Side-chain chemistry at a nanobody interface with plastocyanin

A site made of both strands and loops asks a binder to satisfy several kinds of chemistry at once. On the plastocyanin surface considered here, nonpolar side chains lie among charged groups and exposed backbone, and any polar group that gives up water on binding needs a new partner. All structures and binding effects described below come from computation, and none has been measured.

The target sequence is: MTLLTRRATLRLAATSFALPLAAAMARADGHATNHTVVIKDFAFTPANLQIKAGDTVTWVNQDSAQHSAWESTNNAFDIGLLSTGQSASLTFARAGAFNYRCRPHGNMRGSITIS

The starting nanobody is: QVQLVESGGGLVQAGGSLRLSCAASGRTSSINFMGWYRQAPGKQRELVAAINRNDVTSYGDFVKGRFTISRGNAKNTVYLQMNSLSVEDTAVYYCAAGDKRGPYYSMPDEESYDYWGQGTQVTVSS

Backbone model:
Amino acid sequence: MTLLTRRATLRLAATSFALPLAAAMARADGHATNHTVVIKDFAFTPANLQIKAGDTVTWVNQDSAQHSAWESTNNAFDIGLLSTGQSASLTFARAGAFNYRCRPHGNMRGSITIS
Amino acid sequence: QVQLVESGGGLVQAGGSLRLSCAASGRTSSINFMGWYRQAPGKQRELVAAINRNDVTSYGDFVKGRFTISRGNAKNTVYLQMNSLSVEDTAVYYCAAGDKRGPYYSMPDEESYDYWGQGTQVTVSS
Repeated sequence: MTLLTRRATLRLAATSFALPLAAAMARADGHATNHTVVIKDFAFTPANLQIKAGDTVTWVNQDSAQHSAWESTNNAFDIGLLSTGQSASLTFARAGAFNYRCRPHGNMRGSITIS
Repeated sequence: QVQLVESGGGLVQAGGSLRLSCAASGRTSSINFMGWYRQAPGKQRELVAAINRNDVTSYGDFVKGRFTISRGNAKNTVYLQMNSLSVEDTAVYYCAAGDKRGPYYSMPDEESYDYWGQGTQVTVSS
């Protein structure tokens, strides 16, 4: 099983902006929210996550079993298998929605809606 | 076969910004992911940012929110907006792309990239 990097870059929310029309270029320097999904008892918590475009999601495995988060319909992402205590992060740049599951445990399901 | 051409590099003062562009040509409909790598003198090449066809992205740890990868309307162009630049960001920046599919290539490792540009120099002066 190929592992994705366990550590991903978090975008730090740090700077307030008074935004005139040209502020789109400052967004690379702006803020993003990190959302944590805890994997425990063969479940994603929260199971249905709503975020904004540019936000980061970090999965943290608290089970002894290995778990992943895999968008299997389109293979849009797979964070790889996480062992106990490991985490992985992805940033979702565009509005949309994904339904995902754990790769070895198909009844473990979650969703991410990006606005 | 895919050809990648980077542009937008140059000399910038510390604290400044640059926007890199990468245009892909050739068999571009097969491209599944694109990314930016950089190599400073005496260092190993390292991931800066990656984006797949679903606009899922990842960044190297050193980016710390300063850079943003995005896709142009033409889908075969990616951008790297680089803000708050420091001297440590001085490097040759390479665009890379891959056409591999499957669950392990949604966020691929460096060795999964099949196509590489010639690189564009970014120099940050203090």

Residues are numbered sequentially along each chain, not by an antibody scheme. Each mutant is compared with the baseline, the best design up to that point, and its swaps are discarded unless it improves on that design.

Under Y59F, the interface is predicted to become weaker. The binder's Tyr59, in CDR2, only grazes target Thr91, yet without its hydroxyl the nanobody has no reliable placement on the target. So marginal a contact does not explain the loss.

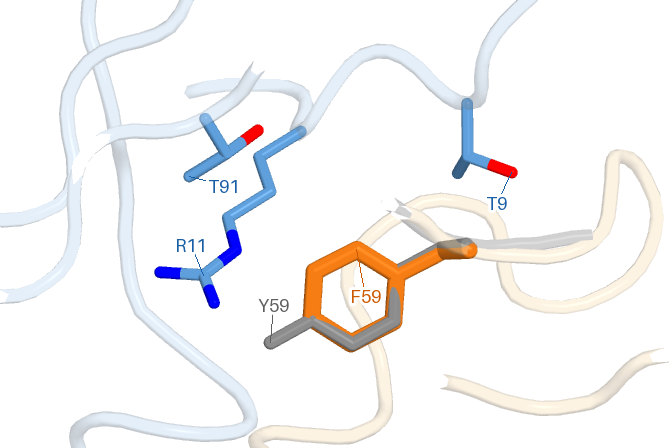
Y59F is overlaid on the baseline pose near target Thr9, Arg11 and Thr91, with the old side chain gray, the new one orange and target residues blue. Only one of the repeated predictions is pictured each time, with dashes for its possible hydrogen bonds; some don't hold up in repeat predictions, and the text doesn't count them.

Due to D55K, the modelled interaction is undermined. Asp55 in CDR2 makes a backbone hydrogen bond with target Ala93 and rests against target Arg94, forming a salt bridge. Lysine would bring a positive charge to that arginine, a plausible reason why the mutant finds no settled position.

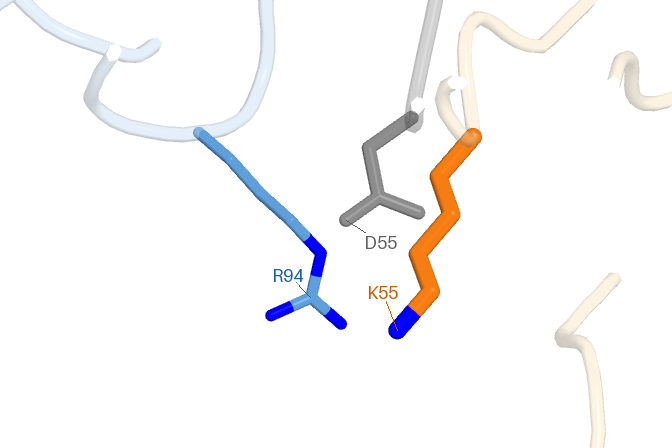
D55K is shown beside target Arg94.

The D55Q variant is predicted to bind the target far worse, and it too cannot be placed with confidence. Glutamine is polar but cannot form the salt bridge to target Arg94, which suggests that the negative charge itself matters. Charge alone does not explain why glutamine fares worse than lysine.

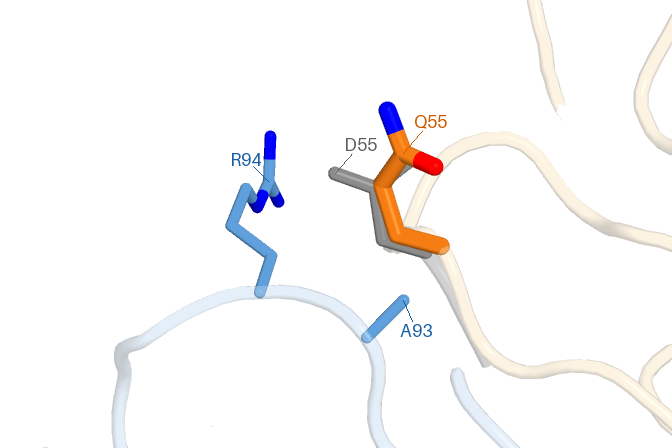
D55Q is shown with target Ala93 and Arg94.

With D55Y, G102A and P103S together, the interface is expected to weaken. Besides its salt bridge, the binder gives up two CDR3 residues: Gly102, which brushes target Asn75, and Pro103, which lies against target Arg103. No dependable complex emerges, and the loss cannot be divided among the swaps.

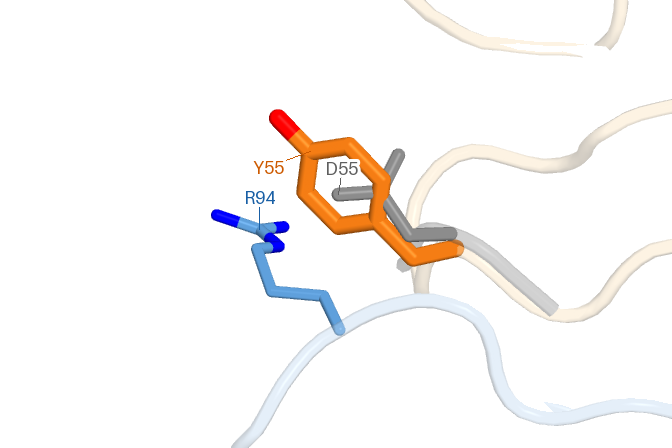
D55Y is overlaid on the baseline pose beside target Arg94.

Due to D55N, Y59F and D109S, the computed interaction is severely undermined. The binder's Asp109, in CDR3, has no lasting contact to lose, whereas asparagine at 55 keeps roughly the shape of aspartate without the charge that pairs with target Arg94. The pose is again uncertain, and since Y59F is harmful alone, the missing charge need not be the whole cause.

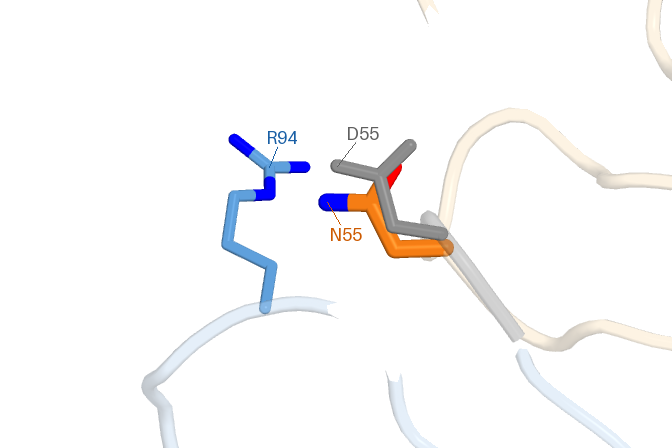
D55N is overlaid on the baseline pose next to target Arg94.

The T57S variant is predicted to bind far better, and it becomes the baseline. Serine keeps both hydrogen bonds that this CDR2 threonine makes to the backbone of target Thr91, while the binder's Arg53 gains a backbone hydrogen bond to target Arg94. The swap removes only a methyl group, so shedding that branch may let the loop settle more comfortably along the target strand.

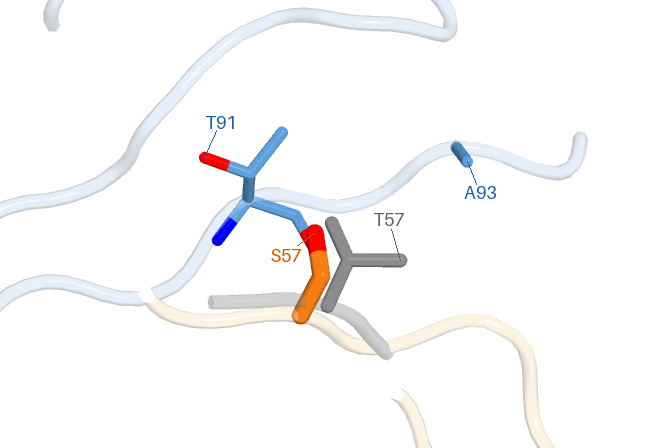
T57S is shown with target Thr91 and Ala93.

Under V56I, S106G and D109N, the modelled interface becomes stronger, and all three swaps are carried forward. Val56 in CDR2 sits against target Phe77, Leu90 and Phe92, and isoleucine, one carbon larger, also reaches Ala76 and Phe98. In CDR3, Gly106 gives up serine's hydrogen bonds to target Asp78 and most of its packing against target Phe77 and Leu90, while position 109 remains unengaged. The pose shifts, and the binder's Ser57 keeps only its backbone-to-backbone bond with target Thr91. Fuller nonpolar packing may outweigh these losses, although this mutant cannot separate the effects.

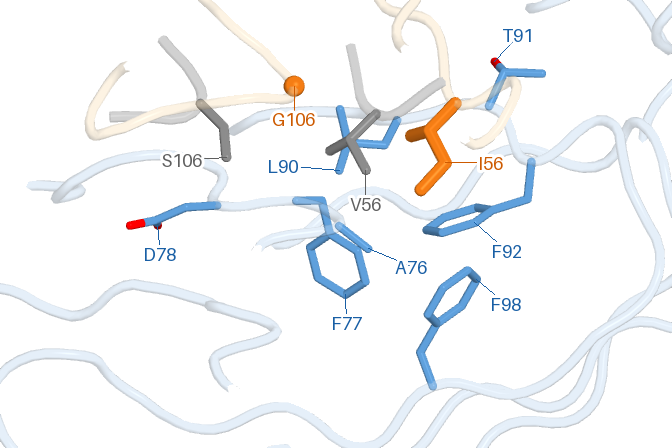
V56I and S106G are shown with target Ala76, Phe77, Asp78, Leu90, Phe92 and Phe98.

Due to I56V, the predicted interaction is undermined. Valine still meets target Phe77, Leu90, Phe92 and Phe98 but falls short of Ala76. This single reversal isolates a benefit of isoleucine, probably a more complete fit to the hydrophobic patch.

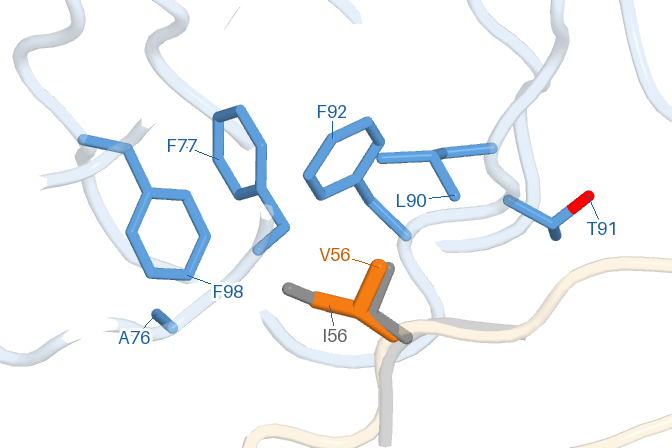
I56V is shown among target Ala76, Phe77, Leu90, Phe92 and Phe98.

The S57T variant is expected to bind far worse. The binder's Ser57 pairs its backbone with target Thr91, and restoring the methyl group leaves no well-defined complex. Serine is thus preferred in two backgrounds, consistent with a penalty for branching next to the backbone here.

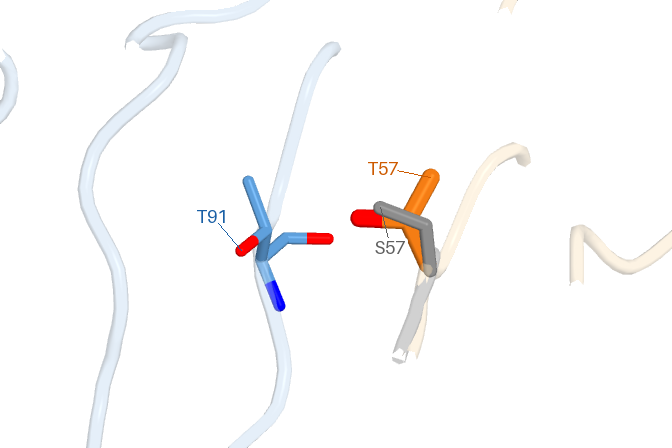
S57T is overlaid on the baseline pose beside target Thr91.

Under I56D, S57Y and M107T, the computed interface becomes much weaker. Aspartate would bury a charge in the target's hydrophobic patch, and tyrosine adds a bulky ring where the binder pairs with target Thr91. Met107 in CDR3 has no regular partner at this stage. The buried charge is a likely culprit, but with three swaps and no trustworthy pose this remains an inference.

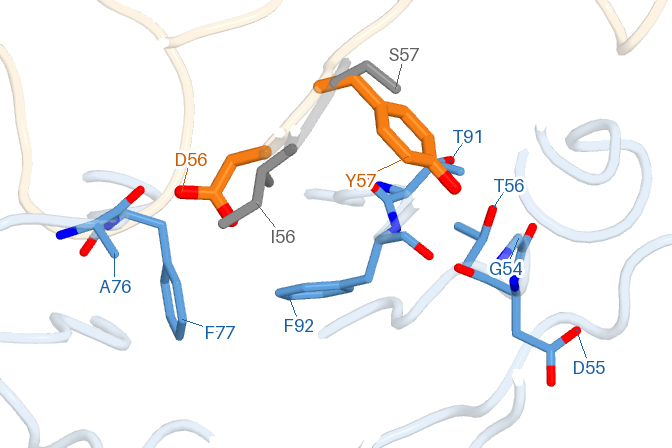
I56D and S57Y are overlaid on the baseline pose near target residues including Ala76, Phe77, Thr91 and Phe92.

Due to I56L and Y104W, the modelled interaction is greatly undermined. Leucine keeps the three target phenylalanines but loses Ala76 and Leu90. In CDR3, Trp104 trades tyrosine's packing against target Gly80 for a backbone hydrogen bond with target Asp78. The binder moves, and its Arg53 loses the bond to target Arg94. Leucine and isoleucine are isomers, so shape may matter at 56 as well as hydrophobicity, though the tryptophan could equally be responsible.

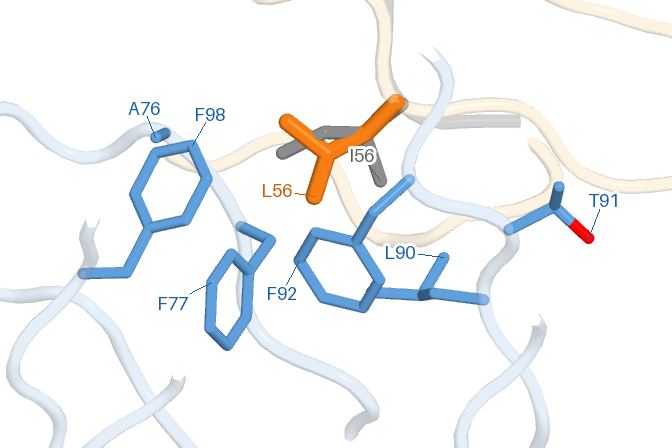
I56L is shown among target Ala76, Phe77, Leu90, Phe92 and Phe98.

The variant carrying D55S, Y105E and G106S is predicted to bind worse. The binder's Ser55 retains contact with target Ala93 and Arg94 but has no salt bridge. In CDR3, Glu105 loses tyrosine's packing against target Asn75 and only skims Asp78, while Ser106 recovers its contacts with target Phe77 and Asp78. In the shifted pose, the binder's Tyr104 meets target Arg103 and its Arg53 releases target Arg94. The gains apparently fail to repay the losses.

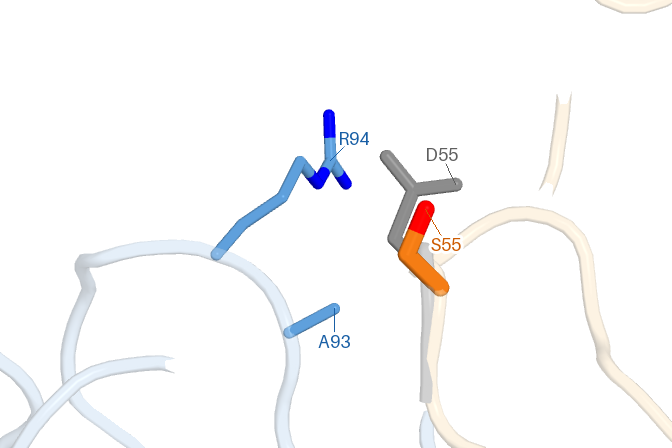
D55S is shown with target Ala93 and Arg94.

Under I56V and P103E, the interface is expected to become weaker. As the pose moves, the binder's Val56 misses target Ala76 and Phe98. Its Pro103 lies at the edge of target Asp78 and Arg103, and glutamate makes no steady contact despite the nearby positive charge. Valine alone is already unfavorable, so the effect of the glutamate is unresolved.

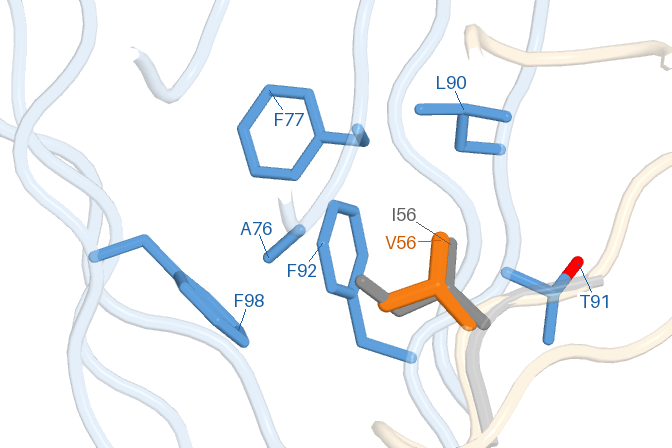
I56V is shown with target Ala76, Phe77, Leu90, Thr91, Phe92 and Phe98.

Due to N52T and P108N, the predicted interaction is reinforced, and both swaps join the baseline. Thr52 in CDR2 loses asparagine's hydrogen bond to the backbone of target Ala76, and Asn108 in CDR3 makes only a glancing contact with target Ile79. The benefit may lie instead in the accompanying change of pose. The binder's Tyr104 now packs against target Asn75 and bonds to its backbone, and the binder's Asn54 moves from target Ala76 to Phe98, although its Ile56 leaves target Ala76 and Phe77. Neither swap can be credited alone.

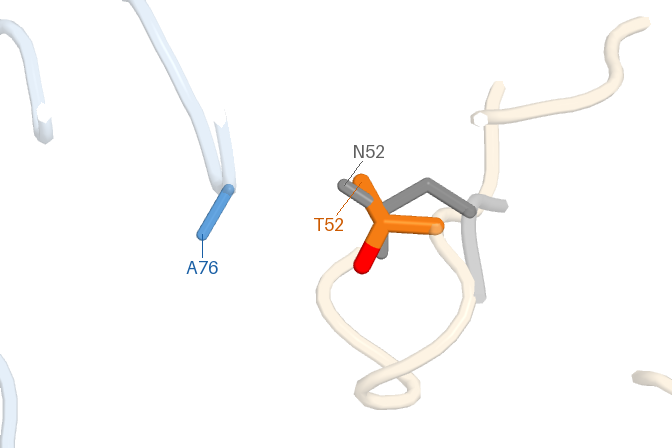
N52T is shown beside target Ala76.

The variant with I56Y, S58E and Y104F is computed to bind far worse. In the baseline, the binder's Tyr104 lies against target Asn75, Phe77 and Asp78 and hydrogen-bonds to their backbone, which a phenylalanine side chain cannot do. Tyrosine at 56 may be too large for the patch of target Leu90, Phe92 and Phe98, and Glu58 adds a charge where CDR2 only brushes target Ser89 and Leu90. No reliable pose is available to distinguish these causes.

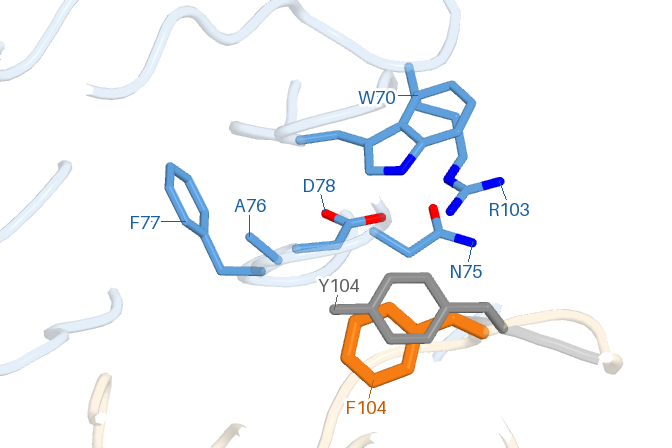
Y104F is overlaid on the baseline pose among target Trp70, Asn75, Ala76, Phe77, Asp78 and Arg103.

Under S57E, the modelled interface becomes neither stronger nor weaker, so serine stays. Glutamate preserves the backbone bond with target Thr91, and the binder's Ile56 regains target Phe77. Since a longer, charged residue is tolerated, the trouble with threonine seems to be its branch at the β-carbon rather than its size.

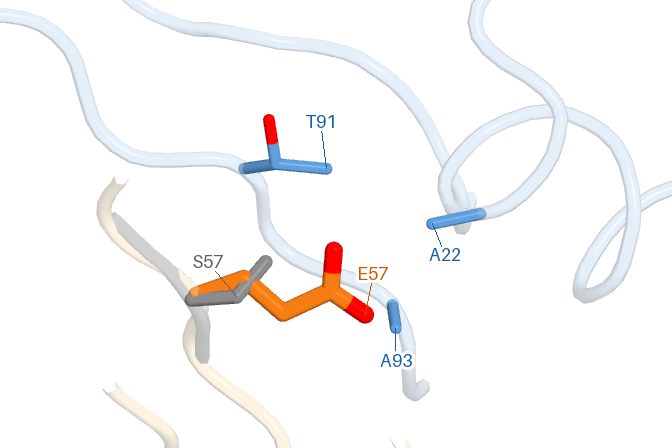
S57E is shown near target Ala22, Thr91 and Ala93, with the baseline overlaid on the mutant's pose.

Due to D55G and S58G, the predicted interaction is sharply undermined. The binder's Gly55 keeps the backbone bond with target Ala93 but loses both packing and salt bridge to Arg94, while position 58 remains peripheral. The pose shifts, separating the binder's Asn54 from target Phe98 and breaking the bonds from its Tyr104 to target Asn75 and Phe77. The lost charge and the flexibility of two glycines may both contribute.

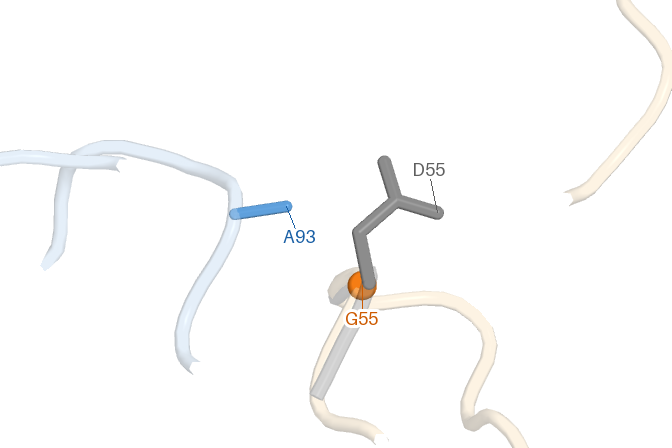
D55G is shown beside target Ala93, with the baseline overlaid on the mutant's pose.

The G106D variant is expected to bind worse. Where glycine scarcely meets target Asp78, aspartate packs against target Gly80 and the nanobody shifts. Its Ile56 gains target Phe77 and its Tyr105 gains target Asn75, but its Tyr104 loses its hold on Asn75 and its hydrogen bond to Phe77. Added bulk, or repulsion from target Asp78, may push CDR3 out of place.

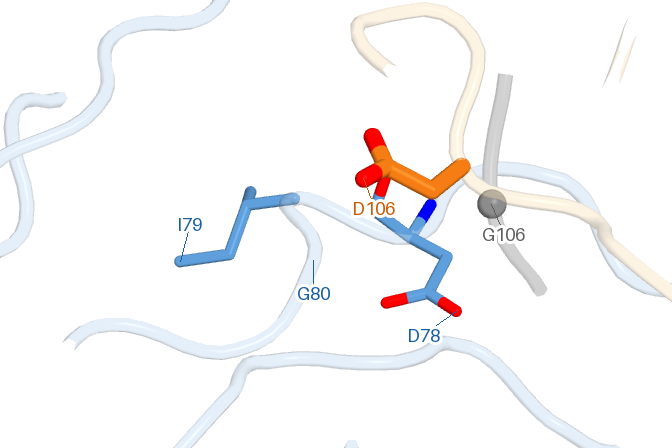
G106D is shown with target Asp78, Ile79 and Gly80.

The best design overall carries N52T, V56I, T57S, S106G, P108N and D109N. Its interface is modelled with confidence, and it is predicted to bind far better than the starting nanobody.

Its sequence is: QVQLVESGGGLVQAGGSLRLSCAASGRTSSINFMGWYRQAPGKQRELVAAITRNDISSYGDFVKGRFTISRGNAKNTVYLQMNSLSVEDTAVYYCAAGDKRGPYYGMNNEESYDYWGQGTQVTVSS

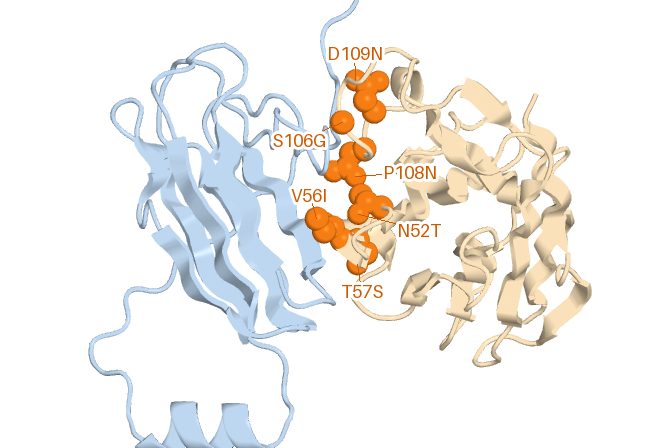
The final complex is shown with the target pale blue, the binder pale orange and the side chains that differ from the start as orange spheres.

The predictions favor a binder anchored through CDR2, with its backbone bonded to target Thr91, Ala93 and Arg94. Position 55 is best served by aspartate, paired with target Arg94, and position 56 by isoleucine, fitted against target Leu90, Phe92 and Phe98. Position 57 accepts serine or glutamate, neither branched at the β-carbon. In CDR3, the favored arrangement has Tyr104 packed against and hydrogen-bonded to the target loop from Asn75 to Asp78, with glycine at 106, although no single swap tests that tyrosine. The binder's Asn32, Asn54 and Met107 add contacts with target Asn75, Phe98 and Leu90, respectively.

The same predictions argue against removing the negative charge at binder position 55, shortening 56 to valine, placing threonine at 57 or aspartate at 106, and dropping the hydroxyl of Tyr59. Leucine, aspartate and tyrosine at 56, and replacements for Tyr104, also appear unfavorable, but that evidence comes only from mutants with several swaps.